Side-chain edits to a nanobody against a bacterial carboxypeptidase family protein

The target is a bacterial carboxypeptidase family protein, possibly a single domain of it: MKMKLVDSNSKKPLANTRMQLQIKGKNSGFLTLTTDPKGEFTLDDKYKNQQMTASVNGMQSQWTTISENATIQIASRQSVMEKMK

The starting binder is a nanobody, numbered sequentially along its chain: QVQLVESGGGLVQPGGSLRLSCAASGSFSTDYVVGWYRQAPGKQRELVAHISYGGRTDYADSVKGRFTISRDNAKNTVYLQMNSLKPEDTAVYYCNEFAMRIQPYGQIELRPLGSWGQGTQVTVSS

Computed backbone of the complex, before any changes:
Amino acid sequence: MKMKLVDSNSKKPLANTRMQLQIKGKNSGFLTLTTDPKGEFTLDDKYKNQQMTASVNGMQSQWTTISENATIQIASRQSVMEKMK
Amino acid sequence: QVQLVESGGGLVQPGGSLRLSCAASGSFSTDYVVGWYRQAPGKQRELVAHISYGGRTDYADSVKGRFTISRDNAKNTVYLQMNSLKPEDTAVYYCNEFAMRIQPYGQIELRPLGSWGQGTQVTVSS
Repeated sequence: MKMKLVDSNSKKPLANTRMQLQIKGKNSGFLTLTTDPKGEFTLDDKYKNQQMTASVNGMQSQWTTISENATIQIASRQSVMEKMK
Repeated sequence: QVQLVESGGGLVQPGGSLRLSCAASGSFSTDYVVGWYRQAPGKQRELVAHISYGGRTDYADSVKGRFTISRDNAKNTVYLQMNSLKPEDTAVYYCNEFAMRIQPYGQIELRPLGSWGQGTQVTVSS
């Protein structure tokens, strides 16, 4: 299943970004991965319909259902600082 | 299944240092890694660092260069040396053993093997 990581404020893809996923449910655990230049990543189909949350530099996403074309939205520290200006 | 006890937390000022200990009731498995995770109030648990039985280490980007994980297999203990502490490091710190597996798309999966302990509180405030 191919999915995407985007900045929740700018909606731009977060390319080449190292993240941790916490997956709960049947195939629970912690994954470490890096998004590709398009901000995309692929998970094994065994995680389908389970819930995940991403962590990037201390910022955490909402729980997101793992499915084809799912999008994780996370605020980057830079975009949070820009918005607060 | 070994029992793990975290210790060494406390209150420190920003820029301070602490050393956490993860003491096992028996020998760590040669097949598993030992990892430190932390959880701040209202947040999800996140990886801090892990170390293999052979001493290979990995760190979260947020702590790299400030924290050092190490192990003493003769004492059945894993340590986390935390330097240059920041307020965002405030959390309860937990250790566990993990089965580490490479997933079909090259992701590294850590599956916790034991129950999470009570953890040790680290508070960084001025």

Every structure and outcome here comes from computational prediction, and none from a binding experiment.

The first design makes two edits in the binder's CDR3 loop, Q103L and P104K. Q103 hydrogen-bonds to the target's K46 and Y47, and P104 rests against the target's D44. Predicted affinity increases, and the edited sequence becomes the working design. L103 only grazes the target's L31 and Y47, and K104 has no stable partner. The binder's E109, however, gains a salt bridge to the target's K46, while its Y105 loses touch with the target's L43 and D44. The loop may be settling into a better charge pairing, though neither edit can be credited separately.

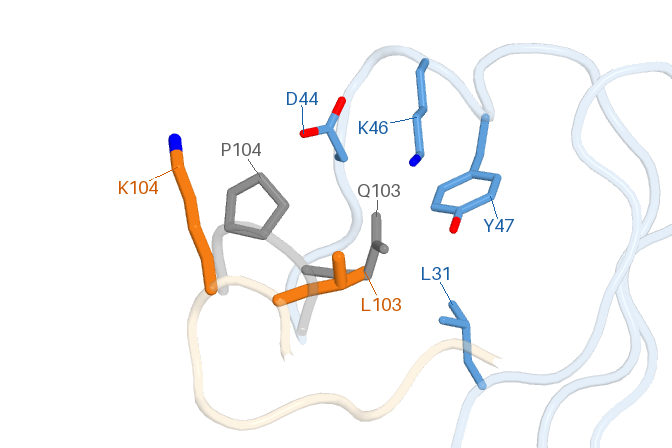
Q103L and P104K near the target's L31, D44, K46 and Y47, with old side chains in gray, new ones in orange and target residues in blue. In every panel, a dashed line is a polar contact in that particular model; the text goes by what most predictions agree on, which may be fewer bonds.

Next, Y105R replaces a CDR3 tyrosine that lies against the target's T42. This design ranks higher, and the edit is kept. Arginine lies against T42 too, so the contacts do not explain the gain.

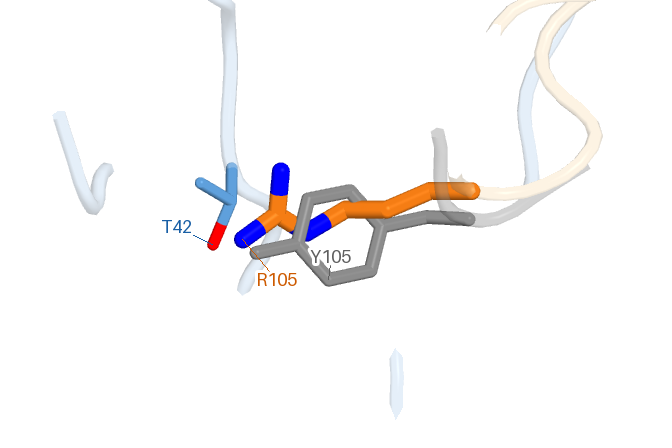
Y105R with the target's T42.

D58L in CDR2 is then paired with L110V in CDR3. D58 forms a salt bridge with the target's R18, and L110 shares a backbone hydrogen bond with the target's F30. The pair is predicted to bind much worse than the working design and is dropped. L58 merely brushes R18. V110 keeps the backbone bond and touches F30, which exchanges its contacts with the binder's L47 and F98 for Y37 and W116. Either the lost charge pair or the rearrangement around F30 could be responsible.

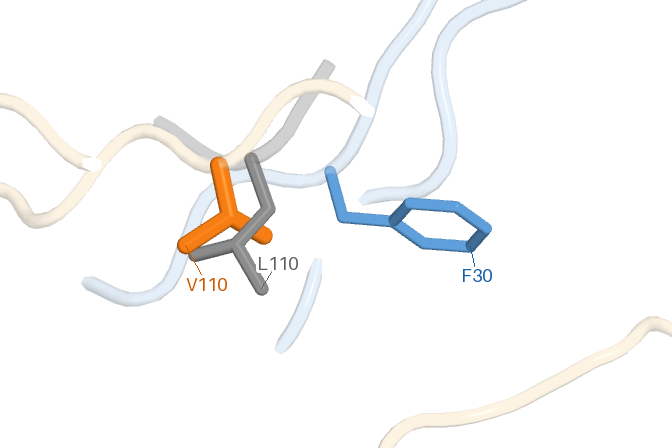
L110V with the target's F30.

I108V shortens a CDR3 residue whose backbone hydrogen-bonds to that of the target's T32. Predicted affinity is essentially unchanged, and the working design keeps isoleucine. Valine makes the same bond, which suggests that the extra methyl group contributes little.

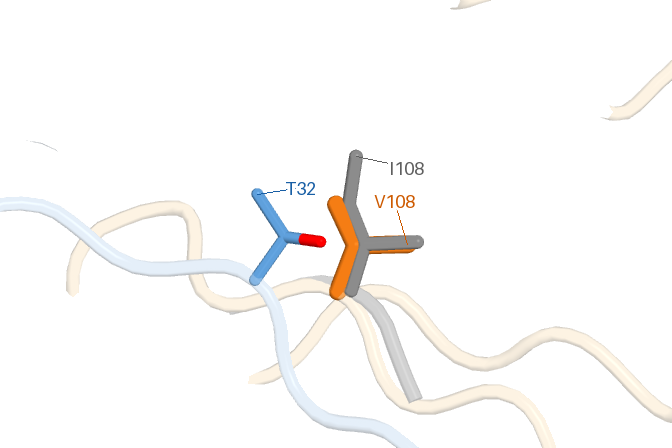
I108V with the target's T32.

The next design combines L103V and I108F. The binder's L103 lightly touches the target's L31 and Y47, and I108 makes the backbone bond to T32. The result is expected to be a weaker binder, so neither edit stays. V103 has no lasting contact, F108 keeps the bond and leans on T32, and the binder's R105 leaves the target's T42. The bulky ring or the shorter residue at 103 may displace the loop.

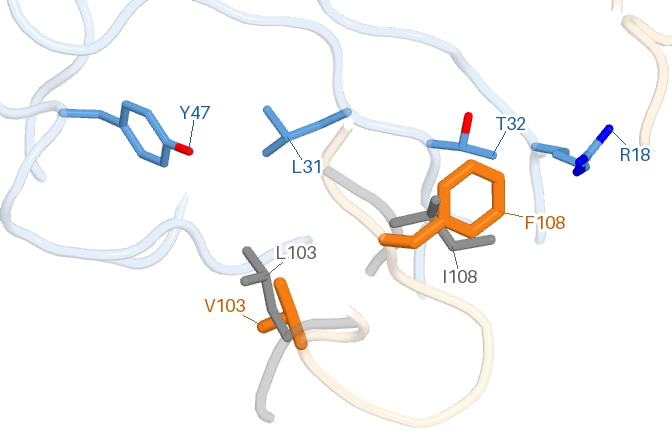
I108F and L103V with the target's R18, L31, T32 and Y47.

M100L alters a CDR3 residue with no stable target contact. Predicted affinity is higher, and L100 joins the working design. Leucine also lacks a target partner, although the binder's framework residue Y37 now meets the target's F30. That contact has also appeared in designs that did not improve, so it is an insufficient explanation. Leucine, being less flexible than methionine, may help shape the loop.

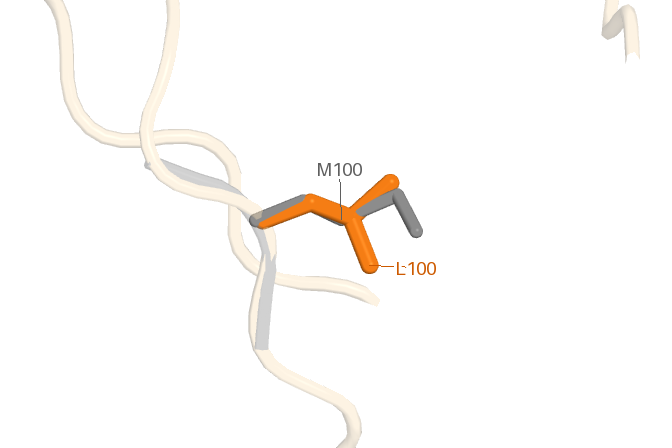
M100L, with no target residue near enough to be drawn.

I108V is now made alongside L100, again at the residue whose backbone pairs with the target's T32. The design ranks about level with the working design and is not adopted. The backbone bond persists, consistent with either side chain serving equally well.

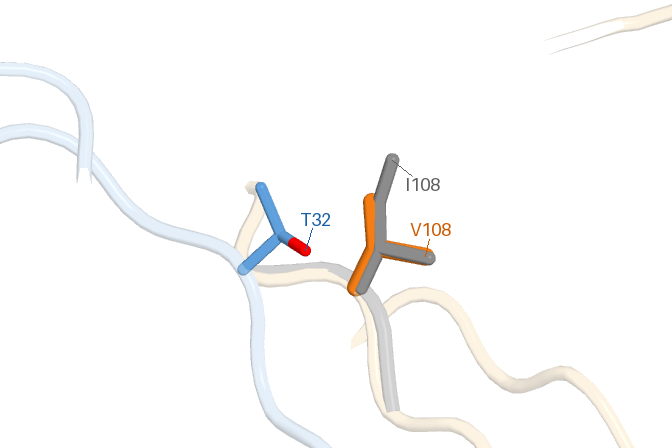
I108V beside the target's T32.

R105H and E109D come together in CDR3. R105 touches the target's T42, while E109 lies against the target's L31, forms a salt bridge with K46 and hydrogen-bonds to Y47. Predicted affinity decreases sharply, and both edits are discarded. The binder cannot be placed reliably, so its new contacts are unknown. Aspartate keeps the charge but is one carbon shorter and might fail to reach K46 and Y47, though histidine may share the blame.

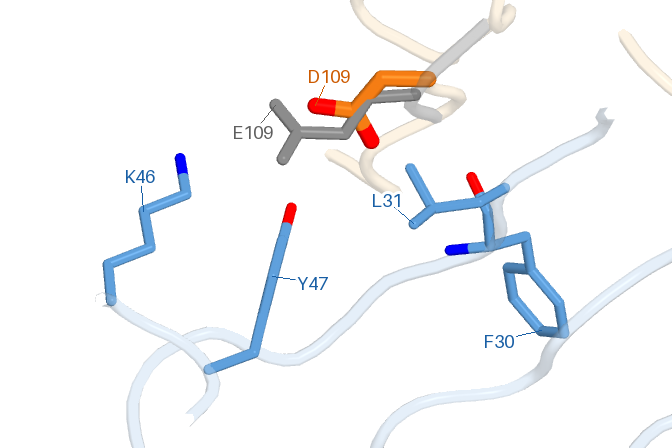
E109D with the target's F30, L31, K46 and Y47.

Another design joins F98T to I108V. The ring of F98, in CDR3, rests on the target's F30, and I108 has its backbone bond to T32. This combination is predicted to bind better, and both edits are carried forward. V108 retains the bond and T98 has no persistent target contact, while the binder's P112 now meets F30 and its D61 lies closer against the target's R18. Since I108V alone makes no clear difference, the gain probably depends on F98T. The smaller residue may let the loop settle differently around F30.

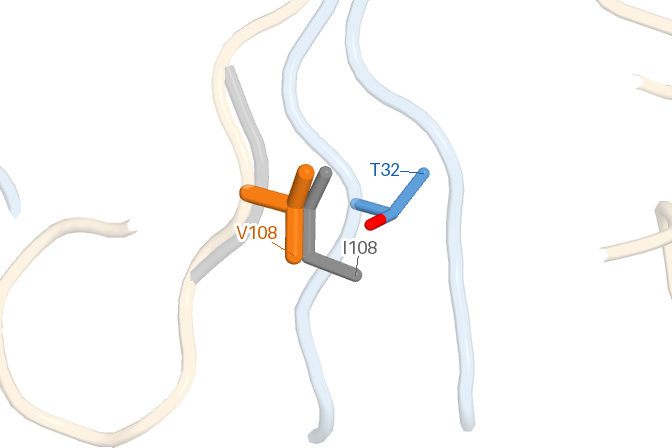
I108V and the target's T32.

L110S and R111Y change adjacent CDR3 residues. L110 pairs its backbone with the target's F30, and R111 touches and hydrogen-bonds to the target's N27 while sitting near the like-charged K46. The design ranks far lower and is set aside. Its position on the target is too uncertain to read contacts from. Losing a hydrophobic side chain at 110, the N27 bond at 111, or both could loosen this stretch.

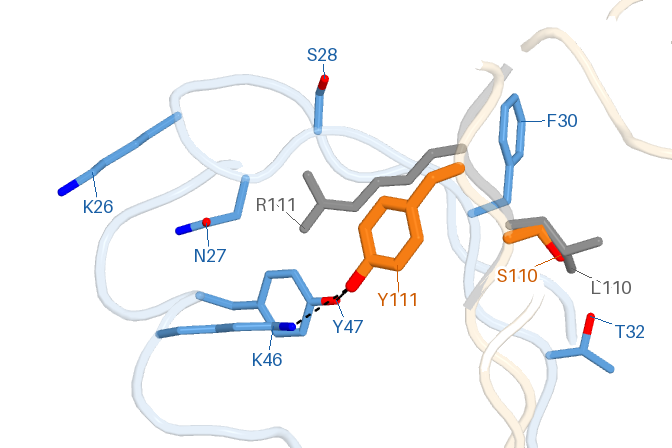
R111Y and L110S with the target's K26, N27, S28, F30, T32, K46 and Y47.

R105N puts a short, neutral amide in place of the binder arginine that contacts the target's T42. Predicted affinity is lower, so arginine remains. Asparagine only skims T42, suggesting that this position needs a larger side chain to reach it.

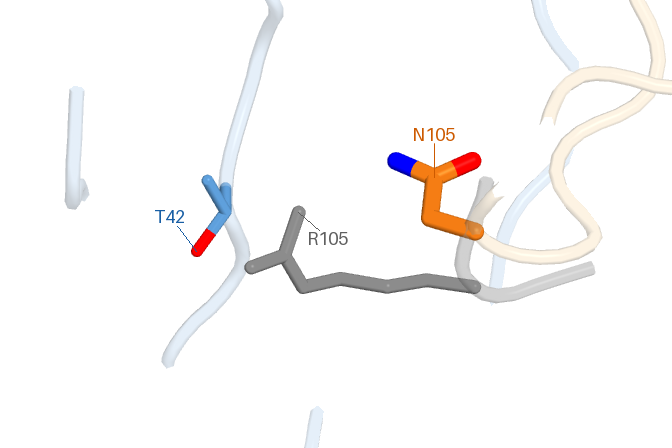
R105N with the target's T42.

R111L replaces the binder arginine that bonds to the target's N27 and lies near K46. The variant is expected to be a weaker binder and is not kept. Leucine makes only glancing contact with the target's S28 and G29, and the binder's R105 slips off T42. The N27 interaction appears to be worth more than any relief from repulsion by K46.

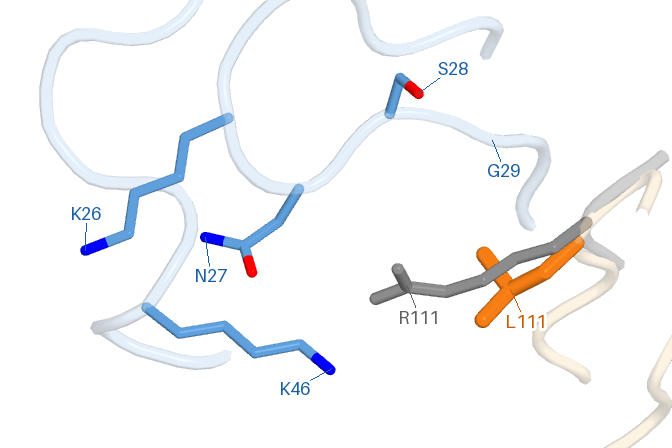
R111L with the target's K26, N27, S28, G29 and K46.

R105Y returns the starting tyrosine to the binder position facing the target's T42. Predicted affinity holds about steady, and the working design is left as it is. Tyrosine reaches T42 as arginine does. Arginine's earlier advantage thus seems to depend on the surrounding sequence, and size may matter here more than charge.

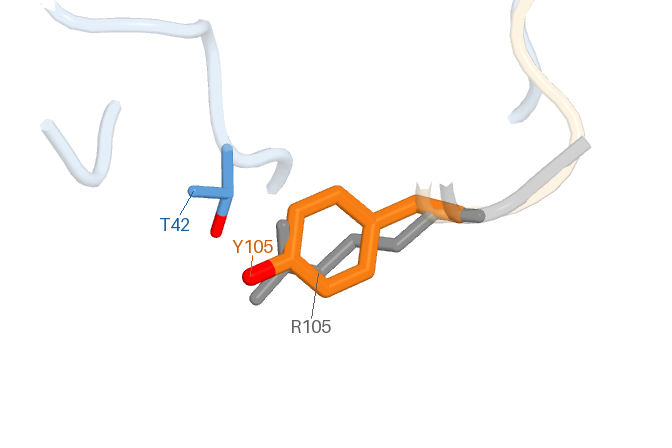
R105Y with the target's T42.

R111K and P112K place two lysines in CDR3, where R111 engages the target's N27 and P112 sits against F30. This design is predicted to bind worse, and the edits are dropped. K111 loses N27 but stays near the target's positive K46, and K112 leaves F30, just grazing S28 and G29. Positive charge alone seems not to replace arginine's hydrogen-bonding group, although the loss of proline could also account for the result.

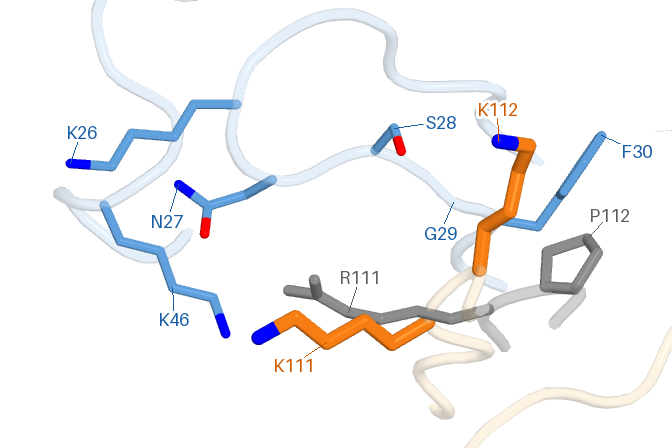
R111K and P112K with the target's K26, N27, S28, G29, F30 and K46.

D58Q neutralizes the CDR2 aspartate that forms a salt bridge with the target's R18. The design ranks about the same, and aspartate stays. Glutamine makes no lasting target contact, so the bridge looks dispensable, perhaps because the binder's D61 also pairs with R18. The earlier large drop with D58L and L110V is therefore unlikely to reflect the lost bridge alone.

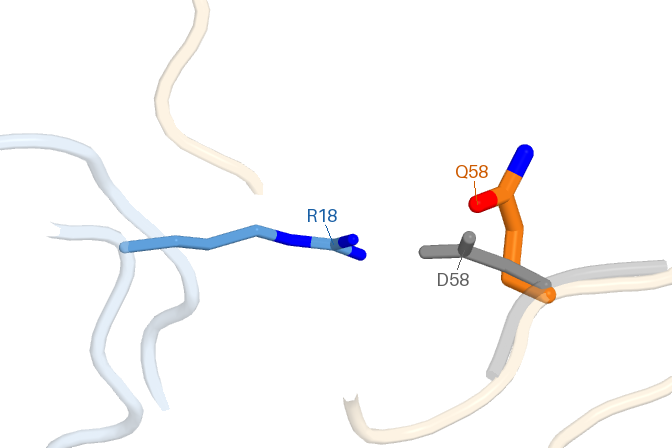
D58Q with the target's R18.

P112I exchanges the CDR3 proline lying on the target's F30 for a branched hydrophobic residue. Predicted affinity decreases, and proline is retained. Isoleucine still touches F30, as the binder's L110 now does, but its D61 fits less closely against the target's R18. Hydrophobic contact is apparently not enough, and proline's rigid backbone may help hold the loop in place.

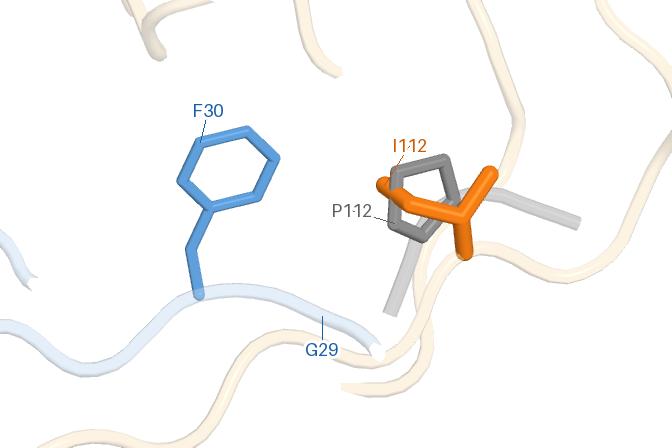
P112I with the target's G29 and F30.

G106T is combined with P112K, both in CDR3. G106 lightly touches the target's T32, and P112 rests on F30. The design is expected to be a much weaker binder, and neither edit is kept. T106 gains a backbone hydrogen bond to the target's T34, and the binder's K104 bonds to T42. However, K112 has no stable contact, and the binder's R105 and S62 lose the target's T42 and N57, respectively. Replacing both a flexible glycine and a rigid proline may distort the loop more than the new bonds can offset.

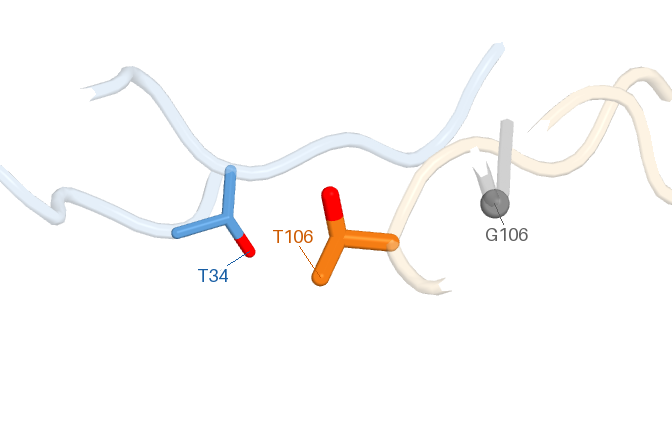
G106T with the target's T34.

The best design overall carries F98T, M100L, Q103L, P104K, Y105R and I108V. Its predicted affinity is far higher than that of the starting nanobody, and its interface is modelled with confidence. Its sequence is: QVQLVESGGGLVQPGGSLRLSCAASGSFSTDYVVGWYRQAPGKQRELVAHISYGGRTDYADSVKGRFTISRDNAKNTVYLQMNSLKPEDTAVYYCNETALRILKRGQVELRPLGSWGQGTQVTVSS

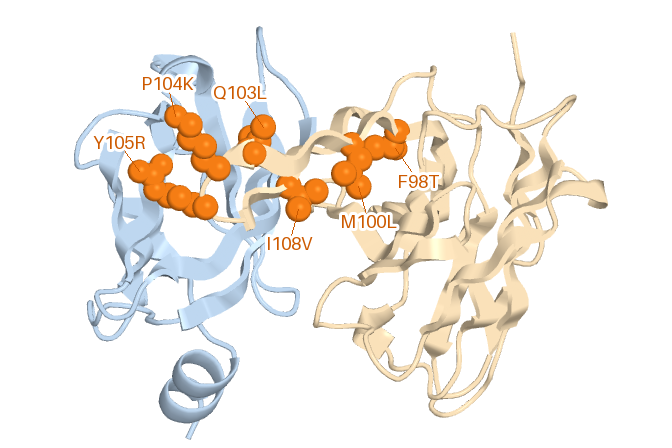
The whole final complex, with the target in pale blue, the binder in pale orange and the side chains that differ from the start as orange spheres.

For this target, the predictions favor a CDR3 that runs along the strand containing F30 and T32, held by backbone hydrogen bonds from binder positions 108 and 110. Isoleucine or valine suits 108. Arginine is preferred at 111, facing the target's N27, and proline at 112, against F30. Position 105 does best with a large side chain, arginine or tyrosine, that reaches the target's T42. Threonine at 98 and leucine at 100 appear to help indirectly, and L103 and K104 are supported as a pair.

The binder's E109, which meets the target's K46 and Y47, is worth preserving along with L110 and G106, although each was changed only together with another residue. Outside CDR3, position 58 tolerates glutamine, while the contacts made by the binder's framework residues Y37, K43, Q44, L47 and D61 remain untested by direct edits. The predictions argue against shortening 105 to asparagine, giving up R111 or P112, and assuming that an added contact means a better binder.